# Side-chain swaps in an antibody Fv designed against Spt4

The target was transcription elongation factor Spt4 from a Thermoprotei archaeon.

Target sequence: MPRREPLSSFLACRRCKALFSVPQKSEEPIRCPYCGSTDVSDDWEGLVIIADVNSLIAQRLNIKRPGYYAIKVR

Starting Fv, with heavy (H:) and light (L:) chains each numbered sequentially and target residues left unprefixed: VH: QVQLQETGGGLVQPGGSMKISCVTSGFVFALTLMSWVRQSPGKGLEWVAEIDSFVRGRTTYYAPSVKGRFTVSRDDSQNMVYLQMNNLRAEDTGIYYCAQSGILEDYFQYWGQGTTVTVSS VL: DIVLTQTPLTLPVSPGQRATISCRASQSVTYDGDSYLNWYQQKPGQPPKLLVHAGSNLASGVPARFSGSGSGTDFTLTIHPVEPEDFATYYCQQDYANPLTFGGGTKLEIK

Structure prediction before any mutation:
Amino acid sequence: MPRREPLSSFLACRRCKALFSVPQKSEEPIRCPYCGSTDVSDDWEGLVIIADVNSLIAQRLNIKRPGYYAIKVR
Amino acid sequence: QVQLQETGGGLVQPGGSMKISCVTSGFVFALTLMSWVRQSPGKGLEWVAEIDSFVRGRTTYYAPSVKGRFTVSRDDSQNMVYLQMNNLRAEDTGIYYCAQSGILEDYFQYWGQGTTVTVSS
Amino acid sequence: DIVLTQTPLTLPVSPGQRATISCRASQSVTYDGDSYLNWYQQKPGQPPKLLVHAGSNLASGVPARFSGSGSGTDFTLTIHPVEPEDFATYYCQQDYANPLTFGGGTKLEIK
Repeated sequence: MPRREPLSSFLACRRCKALFSVPQKSEEPIRCPYCGSTDVSDDWEGLVIIADVNSLIAQRLNIKRPGYYAIKVR
Repeated sequence: QVQLQETGGGLVQPGGSMKISCVTSGFVFALTLMSWVRQSPGKGLEWVAEIDSFVRGRTTYYAPSVKGRFTVSRDDSQNMVYLQMNNLRAEDTGIYYCAQSGILEDYFQYWGQGTTVTVSS
Repeated sequence: DIVLTQTPLTLPVSPGQRATISCRASQSVTYDGDSYLNWYQQKPGQPPKLLVHAGSNLASGVPARFSGSGSGTDFTLTIHPVEPEDFATYYCQQDYANPLTFGGGTKLEIK
């Protein structure tokens, strides 16, 4: 088993669609590191990588931070 | 243009402390894994420490030879990574590179020019 | 720790010839068909430069005369034909498991 978690196992935030991983279990709820929401899902599809928040695509999607984003989150 | 520049190296006595820094530009620093790799004639290339992006929890790992003595940290607002080195030993002598992995990859895509740390009496 | 053993330590070749550098891992660095073995070139006074990642994928801007192959524990970097700018030291590196480790290096020298 390779050392870093694969992207396919990331969680998606239902509020902002950001993708992230949780490095270890905690007693606290899992929170999106972008927006703080606890409304997260492991059922997502599609990937957009936003490197430049000033790009046309980032502005149209109202994305304020660089990151990995799911197109669809269930 | 990707740039990485290490600073802060120099001469330090055994048992001493030193903090080195790496300033970066030209890539999405906040989403990348950053690492310190050192090189010496006796030990070749040796991975020292890493700190992951905030999307992976800013997780840190250390080589056994430095664990407990070295601390890696990052400042995403300034695009900087740091290495605090305590209780330095002669075998810590070498050139210290900061290295950037790709967004989804672990290999070292870009390297700085290095800063030399010399631990000598 | 995964130990990477490179052979030979020094490889004399003439420009135009083929150079073959071996890296052997103490345990498999291949998982689910993906290899976690990289190659770097280093010239004196410079940091390492990525040549190959994931066993066989050339990094951007690396000439096609470089190739990586192998899987599991046995990997090879091949340079054909060797050009004058290729005389340097070559390192393999695994990113399968912590701690990350490098091979001891192979110095490609003019014959």

All structures and binding effects are model predictions, and experiments might show otherwise.

## 1. H:F54S

The first candidate carried H:F54S in CDR-H2, where phenylalanine lay against the target's P33, Y34 and R65. The swap was worth a look because it severely impaired predicted binding, and the starting design remained the running best. The complex could no longer be modelled with confidence. Serine probably offered too little surface to replace the ring.

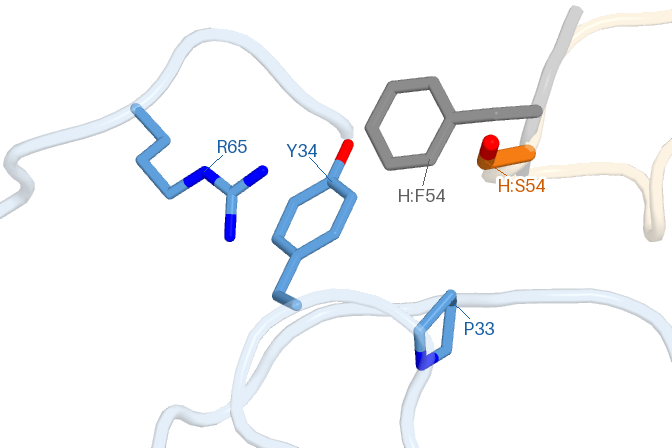
H:F54S near the target's P33, Y34 and R65, with the old side chain gray, the new one orange and target residues blue. Here and below, any dashes link polar atoms that lie close in one sampled model; some don't hold up in repeat predictions, and the text doesn't count them.

## 2. H:L33W

In CDR-H1, H:L33W replaced a leucine that rested against the target's R4. Once it was introduced, the predicted interaction weakened greatly, and the swap was dropped. No reliable binding arrangement emerged, but the bulky indole may have crowded the space around R4.

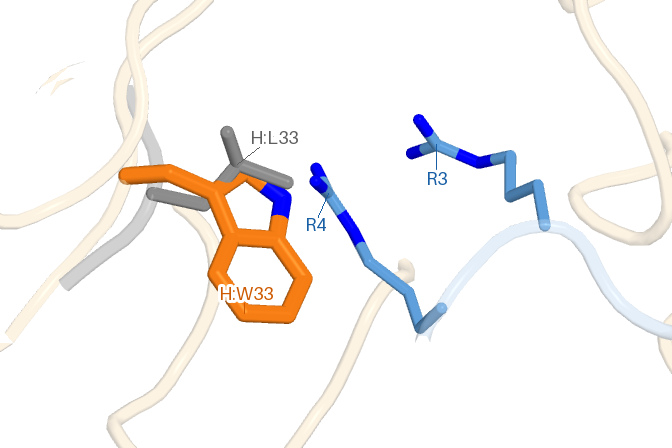
H:L33W with the target's R3 and R4.

## 3. H:V28T and H:T32S

This candidate paired H:V28T with H:T32S in CDR-H1. The valine had touched the target's A51 and P66, while the threonine had no stable contact. Here the pair raised predicted binding and became the running best.

H:T28 kept only P66, and H:S32 stayed out of contact. In CDR-H3, the H:G102 backbone gained a hydrogen bond to R4, and H:L104 reached L7. The loops may have settled differently, though neither swap could be credited alone.

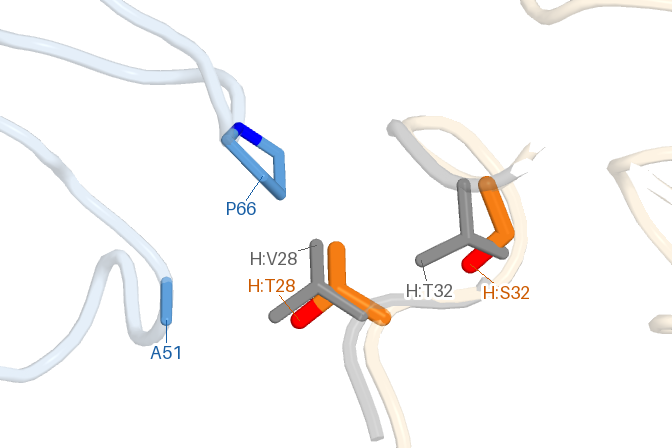
H:V28T and H:T32S with the target's A51 and P66.

## 4. L:N98D

L:N98D changed a CDR-L3 asparagine that hydrogen-bonded to the target's R3. It merited a look because it impaired predicted binding, and it was not kept. The aspartate formed a salt bridge with R3, while H:G102 lost its bond to R4. Since H:E50 and H:D106 already paired with R3, another acid may have added more repulsion and desolvation cost than attraction.

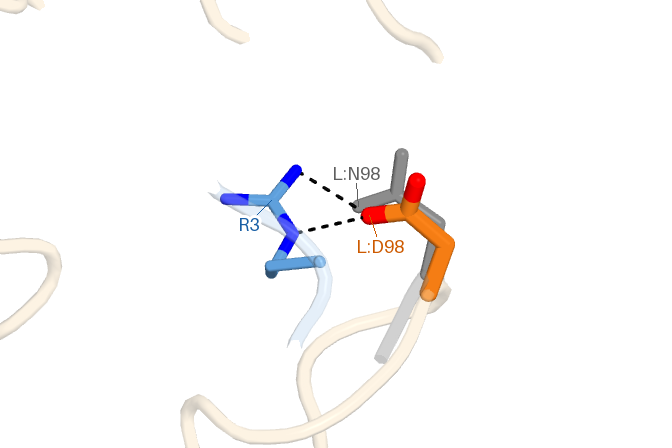
L:N98D with the target's R3.

## 5. H:E50N and H:D106V

H:E50N in CDR-H2 was combined with H:D106V in CDR-H3. The glutamate had formed a salt bridge with the target's R3, and the aspartate with both R3 and R4. Once both were introduced, the predicted interaction weakened sharply, and the pair was discarded.

H:N50 only grazed R3, and H:V106 merely leaned on R4, which also lost H:L33 and H:G102. Stripping charge partners from the arginines was the likely cause, although each swap's share was unknown.

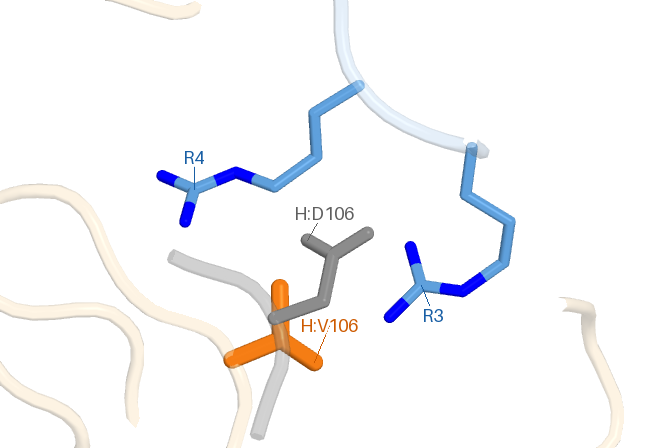
H:D106V with the target's R3 and R4.

## 6. H:V55H

H:V55H altered a CDR-H2 valine that touched the target's F20 and Y34 and shared a backbone hydrogen bond with S21. Here the swap lowered predicted binding greatly, leaving the running best unchanged.

Histidine retained S21, hydrogen-bonded to Y34 and reached G67 and Y68, but left F20. H:F54 lost R65, and the backbones of H:G102 and H:I103 released R4. The larger, polar ring may have displaced its neighbours.

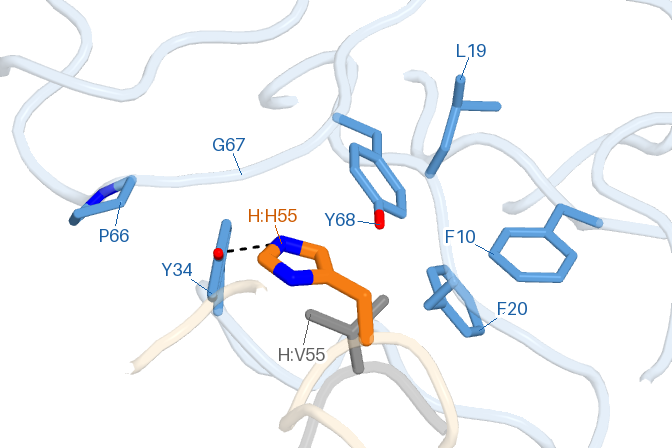
H:V55H among the target's F20, Y34, G67 and Y68.

## 7. L:L100F

In CDR-L3, L:L100F replaced a leucine lying against the target's R3. The swap was notable because it badly impaired predicted binding, and it was rejected. Phenylalanine still touched R3, but H:L33 and H:G102 lost R4, and H:F54 lost R65. Despite some new heavy-chain contacts with A51 and Y68, the extra bulk appeared to shift the target unfavorably.

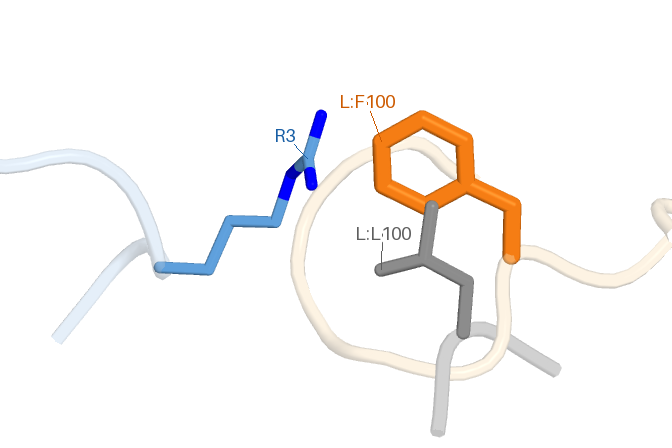
L:L100F with the target's R3.

## 8. H:F54R

H:F54R put arginine in place of the ring that met the target's P33, Y34 and R65. Once it was introduced, the predicted interaction weakened substantially, and phenylalanine stayed. The arginine touched P33 and Y34 and hydrogen-bonded to the P33 backbone, but brought its positive charge close to R65. Repulsion, together with loss of the aromatic face, probably outweighed the new bond.

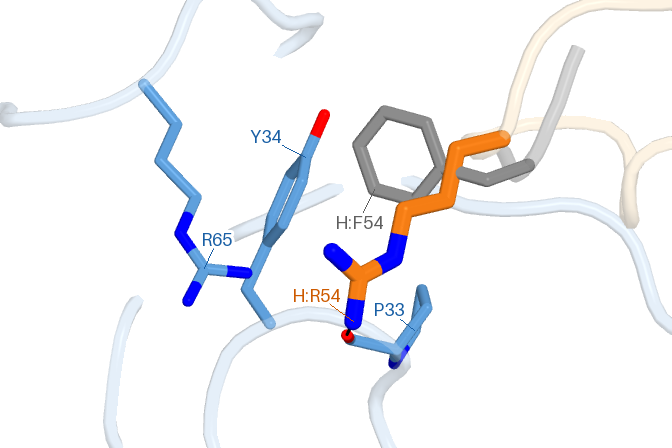
H:F54R with the target's P33, Y34 and R65.

## 9. H:V55P

H:V55P revisited the valine that touched the target's F20 and Y34 and bonded to the S21 backbone. Here the swap raised predicted binding and joined the running best.

Proline kept the S21 bond and traded F20 and Y34 for Y68. H:T28 regained A51 and H:I103 reached I49, although the H:G102 and H:I103 backbone bonds to R4 disappeared. The compact, rigid ring may have held CDR-H2 in a suitable shape without the crowding suspected for histidine.

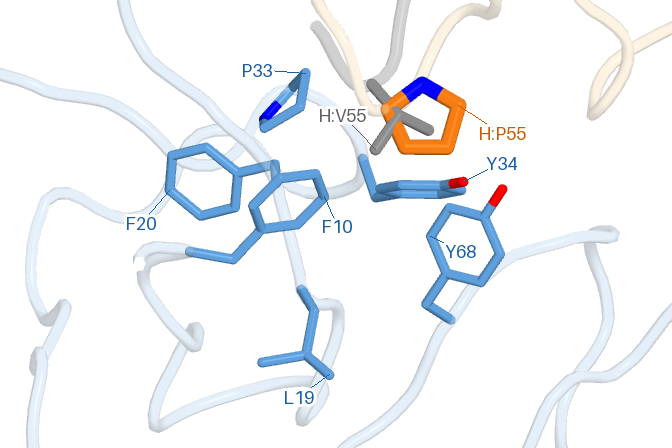
H:V55P among the target's F20, Y34 and Y68.

## 10. H:L31F

H:L31F changed a CDR-H1 leucine resting on the target's P66 and G67. It was worth examining because it strongly impaired predicted binding, and it was set aside. Phenylalanine additionally touched I49, I50, A51 and Y68, while H:T28 lost A51. The broader contact did not explain the decline, though the ring may have fitted under strain.

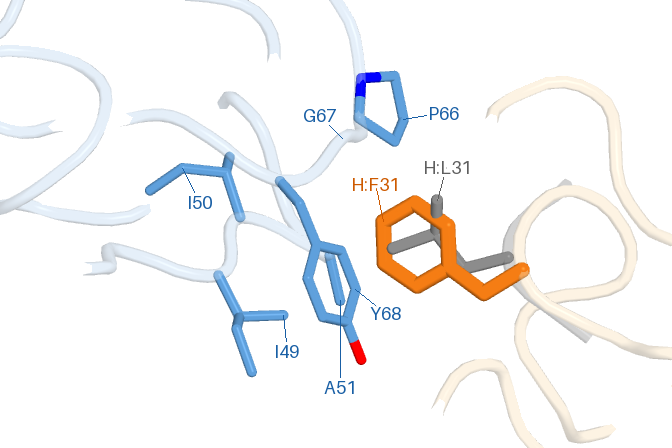
H:L31F with the target's I49, I50, A51, P66, G67 and Y68.

## 11. H:F54Y

H:F54Y added a hydroxyl to the ring facing the target's P33, Y34 and R65. Once it was introduced, the predicted interaction weakened, so the running best stood. Tyrosine preserved those contacts and hydrogen-bonded to the P33 backbone. Shedding water from the hydroxyl may have cost more than that bond repaid. With the serine and arginine results, this suggested a preference for a nonpolar ring.

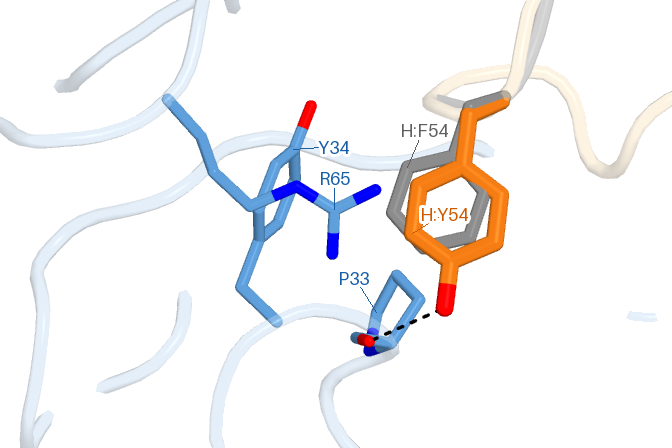
H:F54Y with the target's P33, Y34 and R65.

## 12. H:L31H and L:Y31F

This candidate combined H:L31H with L:Y31F in CDR-L1. The leucine had touched the target's P66 and G67, and the tyrosine M1 and P2. Here the pair lowered predicted binding markedly and was not carried forward.

Both new residues kept those partners. CDR-H3 regained backbone bonds to R4, but H:T28 lost A51, H:F54 lost R65 and H:P55 lost Y68. A ring at H:31 may again have fitted poorly, although the light-chain swap could also have been responsible.

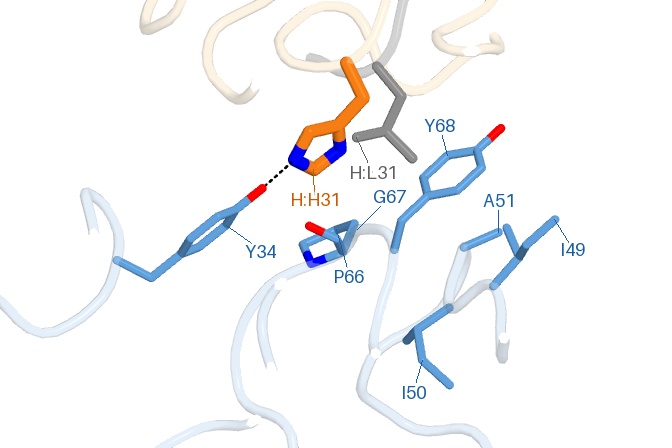
H:L31H near the target's P66 and G67.

## 13. H:D106E

H:D106E lengthened the acid that formed salt bridges with the target's R3 and R4. It deserved a look because it scarcely moved predicted binding, and the running best retained aspartate. Glutamate lay against both arginines but formed a salt bridge only with R3. Preserved charge and added packing may have offset the lost pairing.

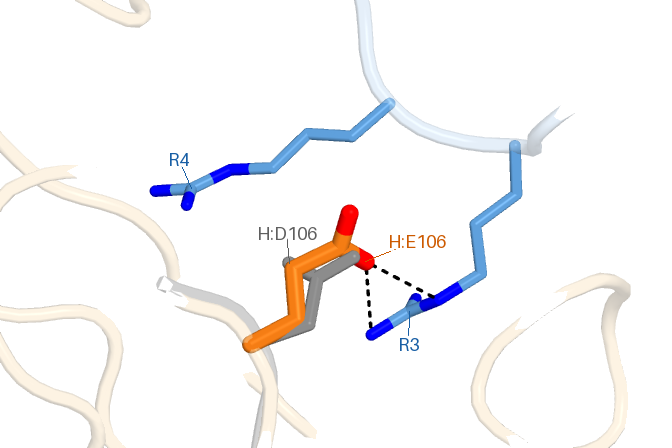
H:D106E with the target's R3 and R4.

## 14. H:P55L and L:Y96F

H:P55L was paired with L:Y96F in CDR-L3. The proline had touched the target's Y68 and bonded to the S21 backbone. The tyrosine had lain on M1 and P2 and hydrogen-bonded to the backbones of M1 and R3. Once both swaps were introduced, the predicted interaction weakened greatly, and neither was kept.

Leucine retained S21 but exchanged Y68 for F20 and Y34, while phenylalanine lost the M1 hydrogen bond. Heavy-chain contacts with I49, A51 and R65 vanished, although CDR-H3 regained backbone bonds to R4. A looser CDR-H2, the missing hydroxyl or both could have been to blame.

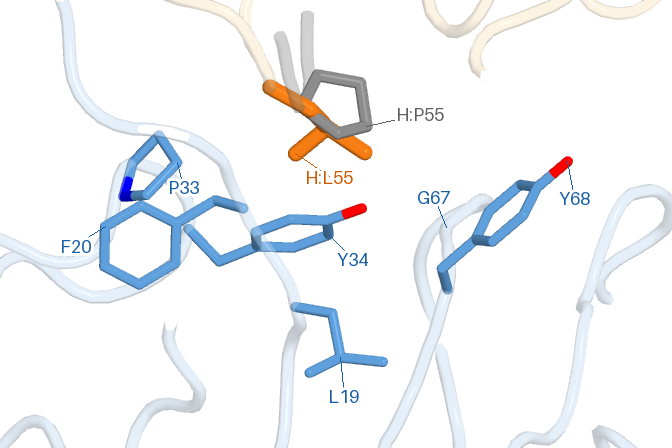
H:P55L among the target's F20, Y34 and Y68.

## 15. H:S53E

H:S53E replaced a CDR-H2 serine that had no stable contact with the target. Here the swap raised predicted binding and entered the running best.

Glutamate formed a salt bridge with R4 and both hydrogen-bonded to and lay against Y68, which H:L31 now touched too. Its length and charge probably let an idle position link the target's basic N-terminal segment to the Y68 strand.

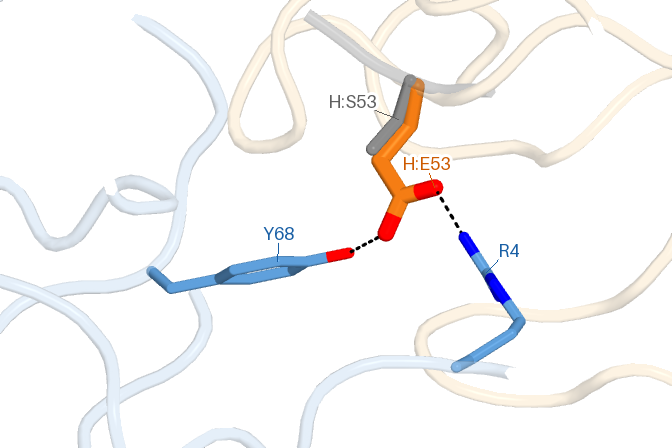
H:S53E with the target's R4 and Y68.

## The final design

The best design overall carried H:V28T, H:T32S, H:S53E and H:V55P. Its interface was modelled with confidence, and its predicted binding was far better than that of the starting Fv.

Final sequence: VH: QVQLQETGGGLVQPGGSMKISCVTSGFTFALSLMSWVRQSPGKGLEWVAEIDEFPRGRTTYYAPSVKGRFTVSRDDSQNMVYLQMNNLRAEDTGIYYCAQSGILEDYFQYWGQGTTVTVSS VL: DIVLTQTPLTLPVSPGQRATISCRASQSVTYDGDSYLNWYQQKPGQPPKLLVHAGSNLASGVPARFSGSGSGTDFTLTIHPVEPEDFATYYCQQDYANPLTFGGGTKLEIK

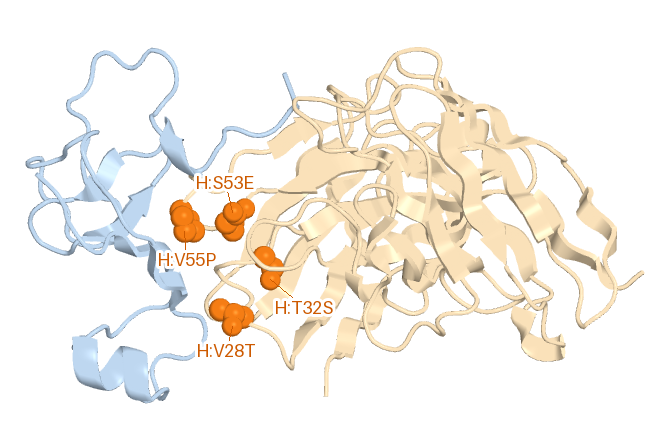
The final complex, with the target pale blue, the binder pale orange and side chains that differ from the start shown as orange spheres.

## What the target wanted from a binder

The predictions favored acids around the target's R3 and R4: H:E50 for R3, H:D52 and H:E53 for R4, and aspartate or glutamate at H:106. Leucines at H:33 and L:100 suited the space beside these arginines, and L:98 did better as neutral asparagine. Light-chain tyrosines L:Y31, L:Y36 and L:Y96 covered the M1–P2 end, though none was varied alone.

Elsewhere, the predictions favored phenylalanine at H:54 against P33, Y34 and R65, compact proline at H:55 beside S21 and Y68, and leucine at H:31 over P66 to Y68. H:T28, near A51 and P66, was supported only together with H:S32.

They argued against large rings at H:31, H:33, H:55 and L:100, against small, charged or hydroxyl-bearing residues at H:54, and against removing the H:50 and H:106 acids together. Extra contacts alone were a poor guide, since several swaps added them and still lowered predicted binding.